# Mutating a nanobody against a TerB family protein

A mostly helical surface that mixes exposed hydrophobic side chains with acids and lysines poses two chemical problems: a binder must cover the greasy parts, and it must do so without stranding the nearby charges. The surface here belongs to a TerB family tellurite resistance protein from a Saprospirales bacterium, possibly to one domain of it.

Target sequence: MKDNLSFDEFICITLLYAANANEEFTPKEKATIIKSVSITTYEKIYAIFDKMSDFEALETIMAYKGIHYPTSDRKQEVLDKIESIFKVDNAYDIVEKEIFHFLEKLL

Starting nanobody: QVQLQESGGGLVQAGGSLRLSCAASGSVSSIKAAGWYRQAPGKEREFVAAIILDSITNYADSVKGRFTISRDNAKNTVYLQMNSLKPEDTAVYYCAVILTDDYITLYWGQGTQVTVSS

Co-folded model of the target and the binder:
Amino acid sequence: MKDNLSFDEFICITLLYAANANEEFTPKEKATIIKSVSITTYEKIYAIFDKMSDFEALETIMAYKGIHYPTSDRKQEVLDKIESIFKVDNAYDIVEKEIFHFLEKLL
Amino acid sequence: QVQLQESGGGLVQAGGSLRLSCAASGSVSSIKAAGWYRQAPGKEREFVAAIILDSITNYADSVKGRFTISRDNAKNTVYLQMNSLKPEDTAVYYCAVILTDDYITLYWGQGTQVTVSS
């Protein structure tokens, strides 16, 4: 929490939260996140994320949104990536839509 | 304005139980995420438990099996049931919530003291 996260690192933790929020984290979701940020960023941030509760991840997301979202364009970029995670396994169900809506209002 | 009030703390002997409550008041629709943290004197604040979207729960390893987080959406209240208390659980306990009406704001309670005597 004391470390300043880069934009890619912030995206990574946000996508990890989204991928893990309602069910088990899948290899397809992992691959999608790695394509979005890089393997180096993924490995660094996963080590941090794996020690966090869901609430700690949400705290982190909330703390960094103002730093990384000076414009609506950057917010939309993050939201598009979250939605792509939910669509990766064809399941974009009502629980995932509820999580997306929650994150949209949180961000 | 949203206000949080913790209650239920106090002095208890080791092996005993306490139930903490965190009630949200003001213009609120529902709690979407809530957590409990604790801070012992001279230590950093640490995570205890969280509940997300009614059903997703997380616990610190030190409290798993002994503590249970729950909530009552009709009362906008979050609970922490603490069983099998140990002296190491002595701390000020803080609740934190994320609400849908002001979803960009994390609200913190003022804290409630829990003291577990041996």

Numbering is sequential along each chain and follows no antibody scheme. All structures and binding effects here are computed, not measured.

At the start, the binder's A33, Y37, A50, A96, I98 and L106 surround target F55. Each variant is built on the template, meaning the best design so far, and compared with it. Mutated positions always belong to the binder.

## N to E at position 58, T to D at 100, L to M at 106

Flag on these mutations: possible gain in predicted affinity. In CDR2, N58 hydrogen-bonds to target D54, whereas E58 bonds to the backbone of target D54 and F55, despite the like charge nearby. In CDR3, D100 turns an idle position into a salt bridge with target K105, and M106 adds target M62 to leucine's contacts. Framework R45 also pairs with target E59. No single mutation can be credited, and all three enter the template.

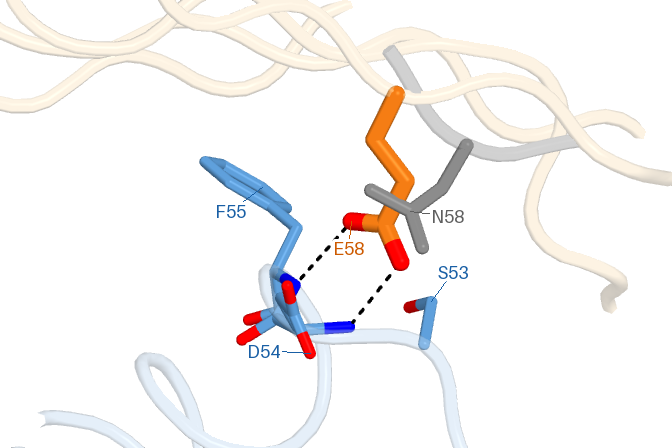
N to E at position 58 beside target S53, D54 and F55, with the old side chain gray, the new one orange and the target's residues blue. The close-ups each come from a single predicted structure, whose polar contacts are dashed; the text goes by what most predictions agree on, which may be fewer bonds.

## S to T at position 55, I to R at 56

The binder with these CDR2 mutations should bind more avidly than the template. I56 rests on target I99, while R56 forms a salt bridge with target D54, plausibly offsetting the acid beside binder E58. T55 only grazes target E98, where serine made no lasting contact. Both are carried forward.

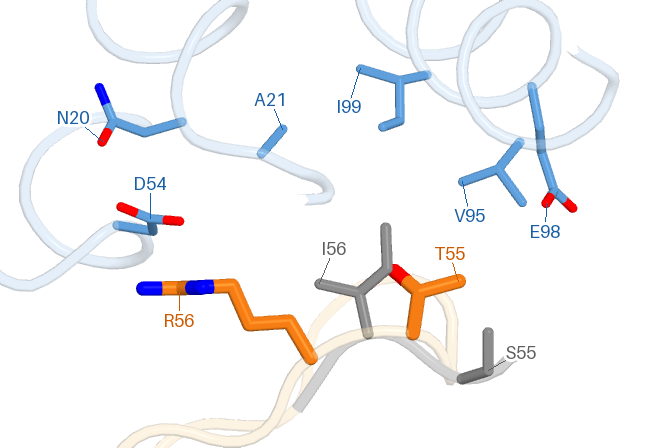
I to R at position 56 and S to T at 55, with target N20, A21, D54, E98 and I99.

## G to E at position 35, R to K at 56, D to Y at 100

These substitutions are predicted to reduce affinity sharply, and no reliable pose emerges. Tyrosine cannot keep the salt bridge to target K105, and lysine offers target D54 fewer hydrogen-bond donors than arginine. Glutamate at 35 in CDR1 may also crowd target F55, which glycine just brushes.

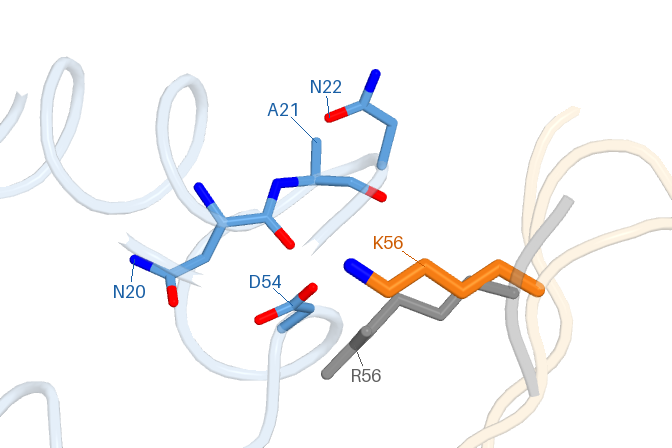
R to K at position 56, laid onto the earlier pose, with target N20, A21, N22 and D54.

## A to V at position 33, A to R at 34, Y to F at 103

Flag on this set: possible large loss of predicted affinity. The complex has no dependable model. Binder A33 sits against target F55 and A34 at its edge, so added bulk or charge could disturb that fit. Binder Y103 has no steady contact to lose.

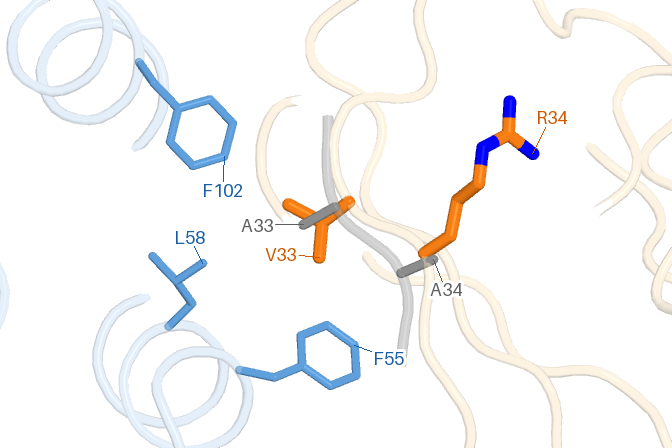
A to V at position 33 and A to R at 34, with target F55, L58 and F102.

## R to A at position 56, I to Y at 104

The binder with this pair should bind less avidly than the template. Alanine gives up the salt bridge to target D54. I104 lies against target F102, K105 and L106, but Y104 moves to target K65. Binder Y103 takes over part of the vacated patch, apparently without making up the loss.

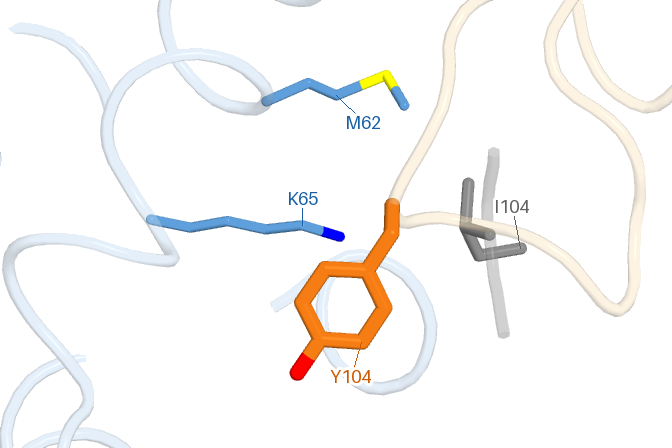
I to Y at position 104, the old binder laid onto the new pose, with target M62 and K65.

## R to N at position 56, I to D at 98, D to G at 101

These substitutions are expected to cut affinity severely, leaving no credible pose. Binder I98 covers target F55, L58 and M62, a costly place to bury a carboxylate. Asparagine also removes the charge facing target D54, and glycine may loosen CDR3.

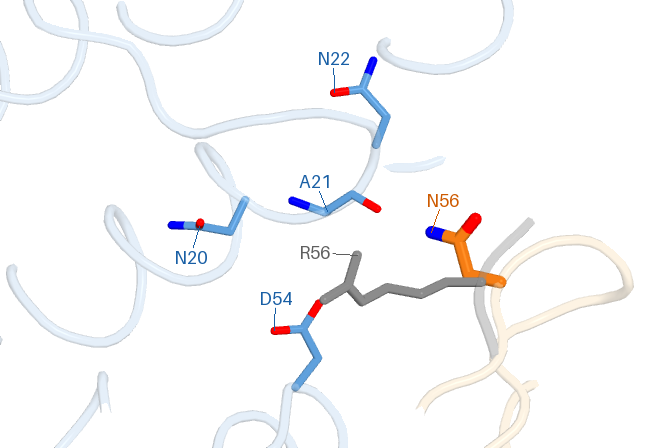
R to N at position 56, laid onto the earlier pose, with target N20, A21, N22 and D54.

## L to F at position 53, E to F at 58

Flag on the two phenylalanines: possible steep drop in predicted affinity. No convincing pose is found. A phenyl ring cannot replace the hydrogen bonds from binder E58 to the target backbone, and F53 may be too bulky where leucine meets target F102.

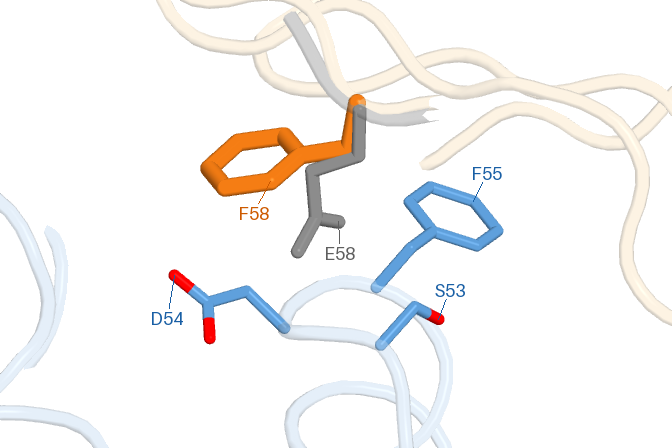
E to F at position 58, laid onto the earlier pose, with target S53, D54 and F55.

## K to Y at position 32, A to V at 34, T to Q at 105

The binder with these mutations should bind about as avidly as the template. Y32 keeps lysine's contact with target F102, adds target L58 and hydrogen-bonds to target Y17. Binder I52 and L53 lose hydrophobic contacts, which may cancel the benefit. V34 and Q105 stay peripheral. The template is unchanged.

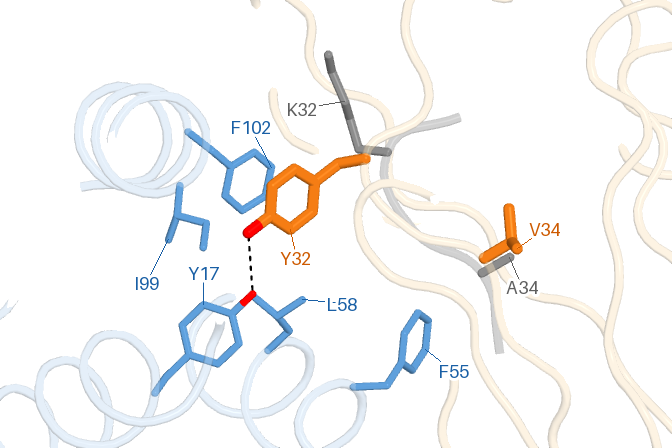
K to Y at position 32 and A to V at 34, with target Y17, F55, L58, I99 and F102.

## G to N at position 35, I to V at 52, I to V at 104

These substitutions greatly reduce predicted affinity, and the pose becomes uncertain. The valines shorten two packing side chains, one against target D54, F55 and L58, the other against target F102, K105 and L106. Asparagine adds polar bulk near target F55, so crowding is possible even without charge.

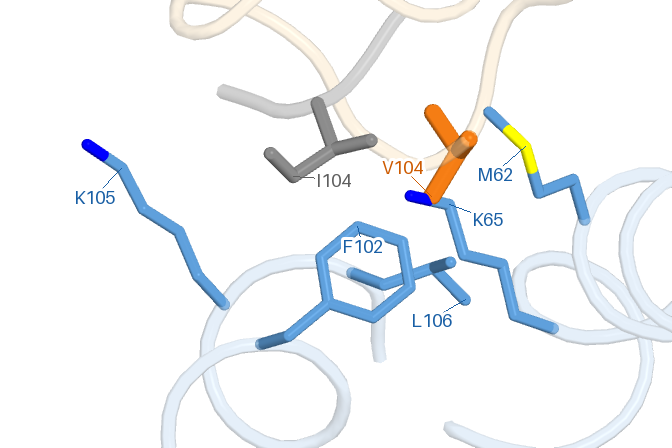
I to V at position 104, laid onto the earlier pose, with target M62, K65, F102, K105 and L106.

## G to D at position 35, D to L at 102

Flag on this pair: possible major loss of predicted affinity. No trustworthy complex forms. Binder D102 hardly meets target K105, so suspicion falls mainly on the new acid beside target F55.

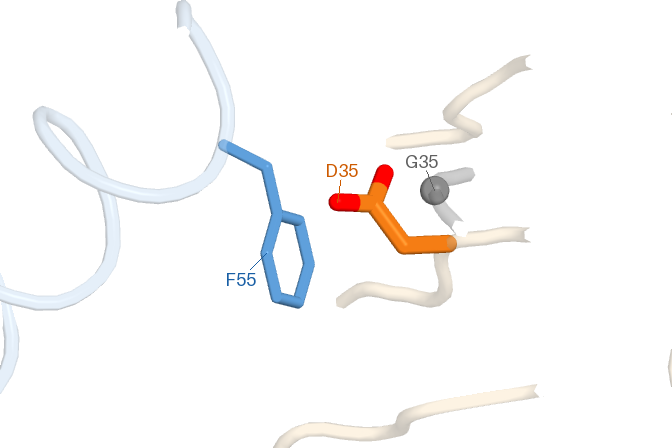
G to D at position 35, with target F55.

## G to P at position 35, D to N at 100

The binder with these mutations should bind far less avidly than the template, and it lacks a reliable pose. N100 forfeits the charge pairing with target K105, while proline may distort the strand near target F55. Every replacement of G35 so far loses the pose, which suggests a need for glycine, although none is tested alone.

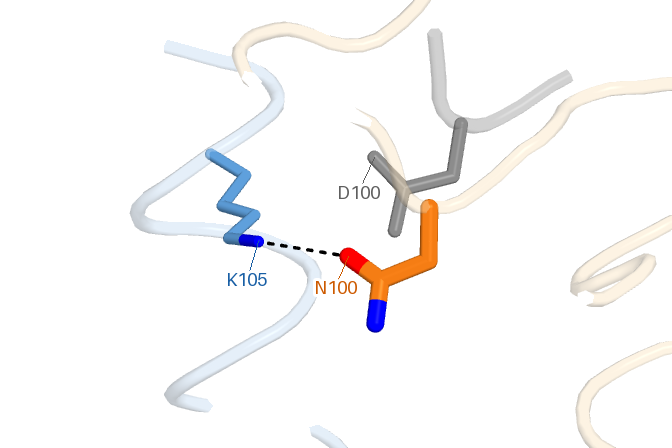
D to N at position 100, with target K105.

## R to I at position 56, I to V at 104

These substitutions are predicted to reduce affinity. I56 trades the salt bridge with target D54 for contact with target I99. V104 keeps target K105 and L106 and gains a backbone hydrogen bond to target K65, but loses target F102. The pose survives, so V104 alone probably does not explain its earlier loss alongside N35 and V52.

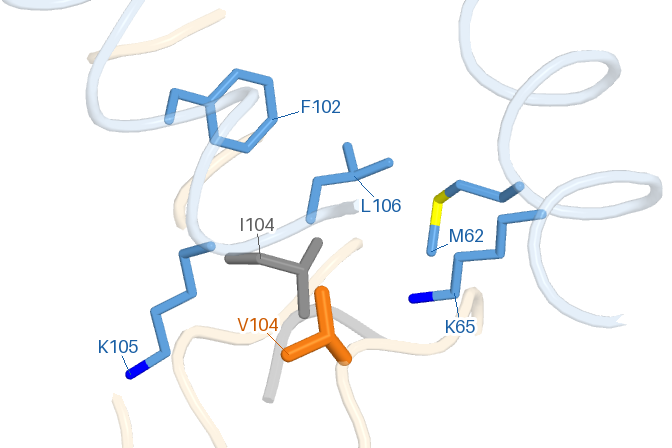
I to V at position 104, with target M62, K65, F102, K105 and L106.

## K to M at position 32, I to P at 104

Flag on these mutations: possible rise in predicted affinity. K32 touches only target F102, whereas uncharged M32 also spreads over target K105 and L106, plausibly helped by no longer bringing a positive charge toward that lysine. P104 gives up target F102, keeps the other two and accepts a backbone hydrogen bond from target K65. Proline may also stiffen CDR3. Their contributions cannot be separated, and both join the template.

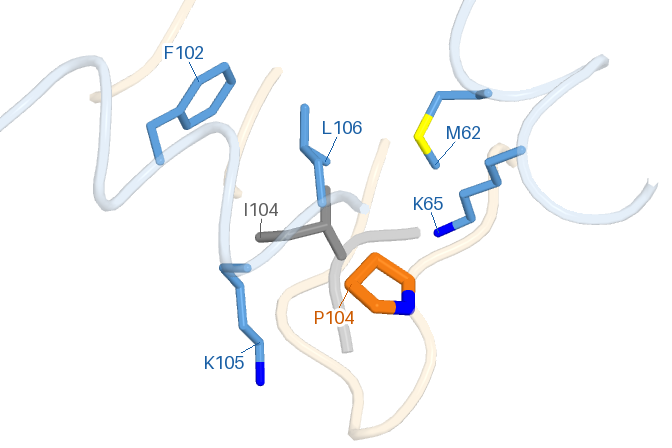
I to P at position 104, with target M62, K65, F102, K105 and L106.

## M to K at position 32, R to I at 56, P to I at 104

The binder with these reversions should bind much less avidly than the template. K32 retreats to target F102 alone, and I56 loses both the salt bridge to target D54 and a hydrogen bond to the backbone of target A21. I104 still bonds to target K65, so that bond does not require proline.

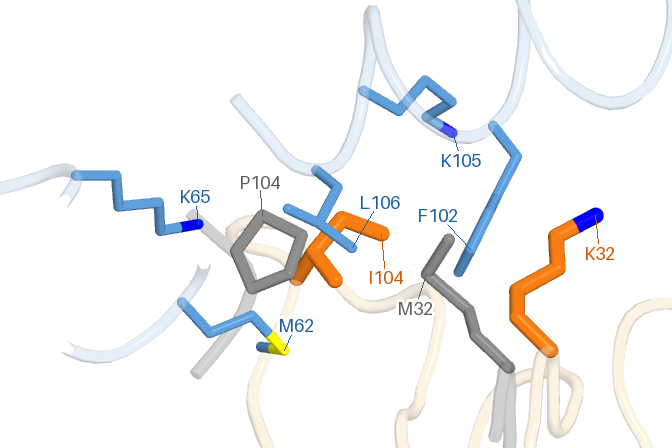
P to I at position 104 and M to K at 32, with target M62, K65, F102, K105 and L106.

## R to I at position 56, E to Q at 58, M to L at 106

These substitutions markedly reduce predicted affinity. I56 again abandons target A21 and D54 for target I99. Q58 removes the like-charge pairing but keeps only the backbone bond to target D54, losing the one to target F55. L106 touches the same residues as methionine, so the polar losses are the likelier cause.

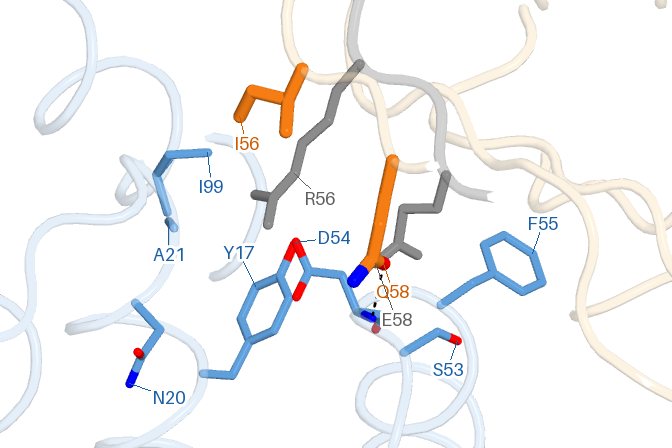
E to Q at position 58 and R to I at 56, with target A21, S53, D54, F55 and I99.

## D to E at position 54, P to S at 104

Flag on this pair: possible loss of predicted affinity. Neither acid at binder position 54 holds a contact. S104 loses proline's packing on target K105 and L106 and its bond to target K65. Binder Y103 moves in, while binder M32 loses most of its reach, suggesting that the loop rearranges.

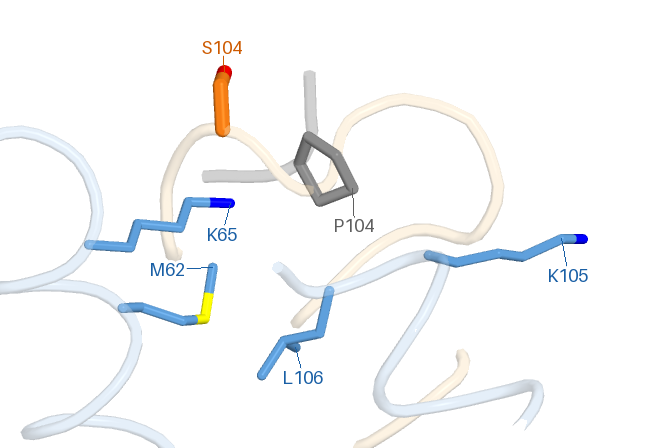
P to S at position 104, with target M62, K65, K105 and L106.

## R to I at position 56, E to N at 58, M to L at 106

The binder with these reversions should bind far less avidly than the template. I56 only skims target A21 and D54. The shorter N58 bonds to the backbone of target D54 but misses target S53 and F55, and L106 keeps methionine's partners. Neither amide at 58 rescues a design carrying I56 and L106.

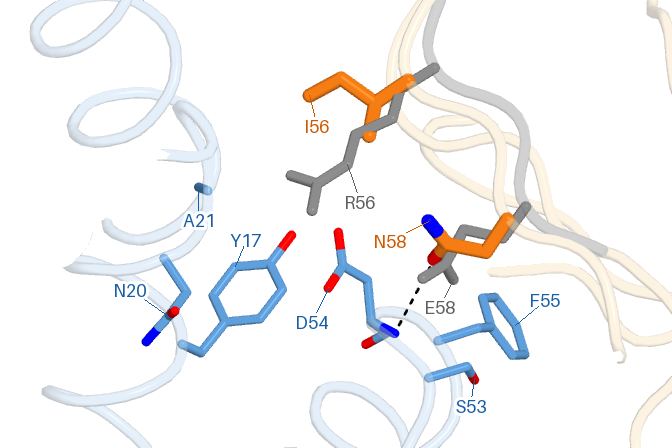
E to N at position 58 and R to I at 56, with target A21, S53, D54 and F55.

## D to E at position 54, T to S at 105

These substitutions are predicted to be roughly neutral for affinity. Binder E54 remains free of the target, and S105, like threonine, only brushes target M62. This points to S104 as the cause of the earlier loss with E54. The template stays.

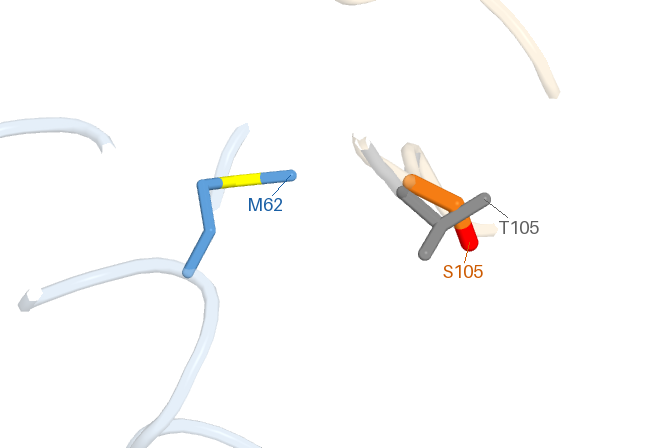
T to S at position 105, with target M62.

## A to W at position 50, I to L at 98, P to I at 104

Flag on this set: possible large loss of predicted affinity. No dependable pose remains. Binder A50 lies directly against target F55, where tryptophan probably cannot fit. L98 may also alter packing on target M62 and L106, whereas I104 appears in earlier well-defined poses.

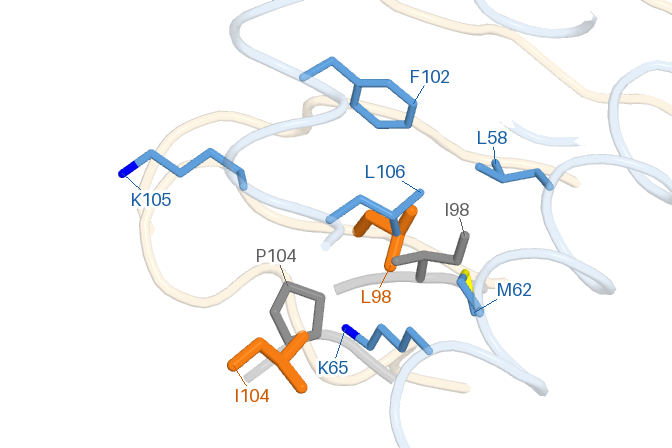
P to I at position 104 and I to L at 98, with target L58, M62, K65, F102, K105 and L106.

## The resulting design

The best design overall carries M32, T55, R56, E58, D100, P104 and M106. Its predicted binding is far better than that of the start, and its modelled interface is moderately confident.

Final sequence: QVQLQESGGGLVQAGGSLRLSCAASGSVSSIMAAGWYRQAPGKEREFVAAIILDTRTEYADSVKGRFTISRDNAKNTVYLQMNSLKPEDTAVYYCAVILDDDYPTMYWGQGTQVTVSS

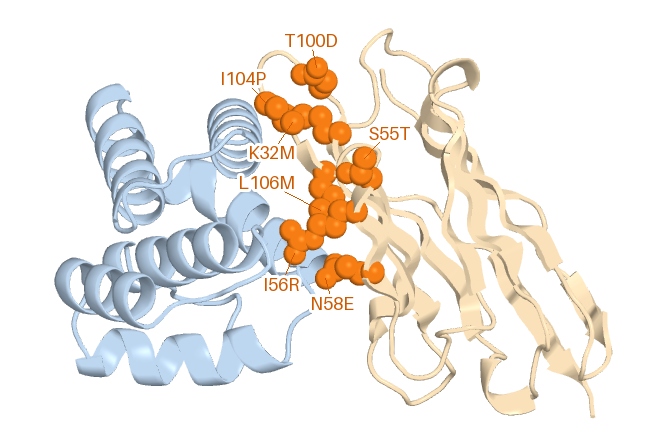
The whole final complex, target pale blue and binder pale orange, with side chains that differ from the start as orange spheres.

## What this target wants

The predictions favor a snug pocket for target F55, with small residues at binder positions 33, 35, 50 and 96, bordered by Y37, F47 and M106. They favor hydrophobic side chains at binder positions 32, 52, 53, 98 and 104 to cover target L58, M62, F102 and L106, with methionine at 32 and proline at 104 the best pairing tried.

Around this core, the favored polar partners are binder R56 for target D54, binder E58 for the backbone of target D54 and F55, binder D100 for target K105, and binder Y37 and R45 for target E59. Binder positions 54 and 105 tolerate modest changes.

The predictions disfavor replacing binder G35 or R56, adding bulk or charge to the pocket around target F55, and putting serine at 104. Because every variant combines mutations, these preferences remain inferences from recurring patterns.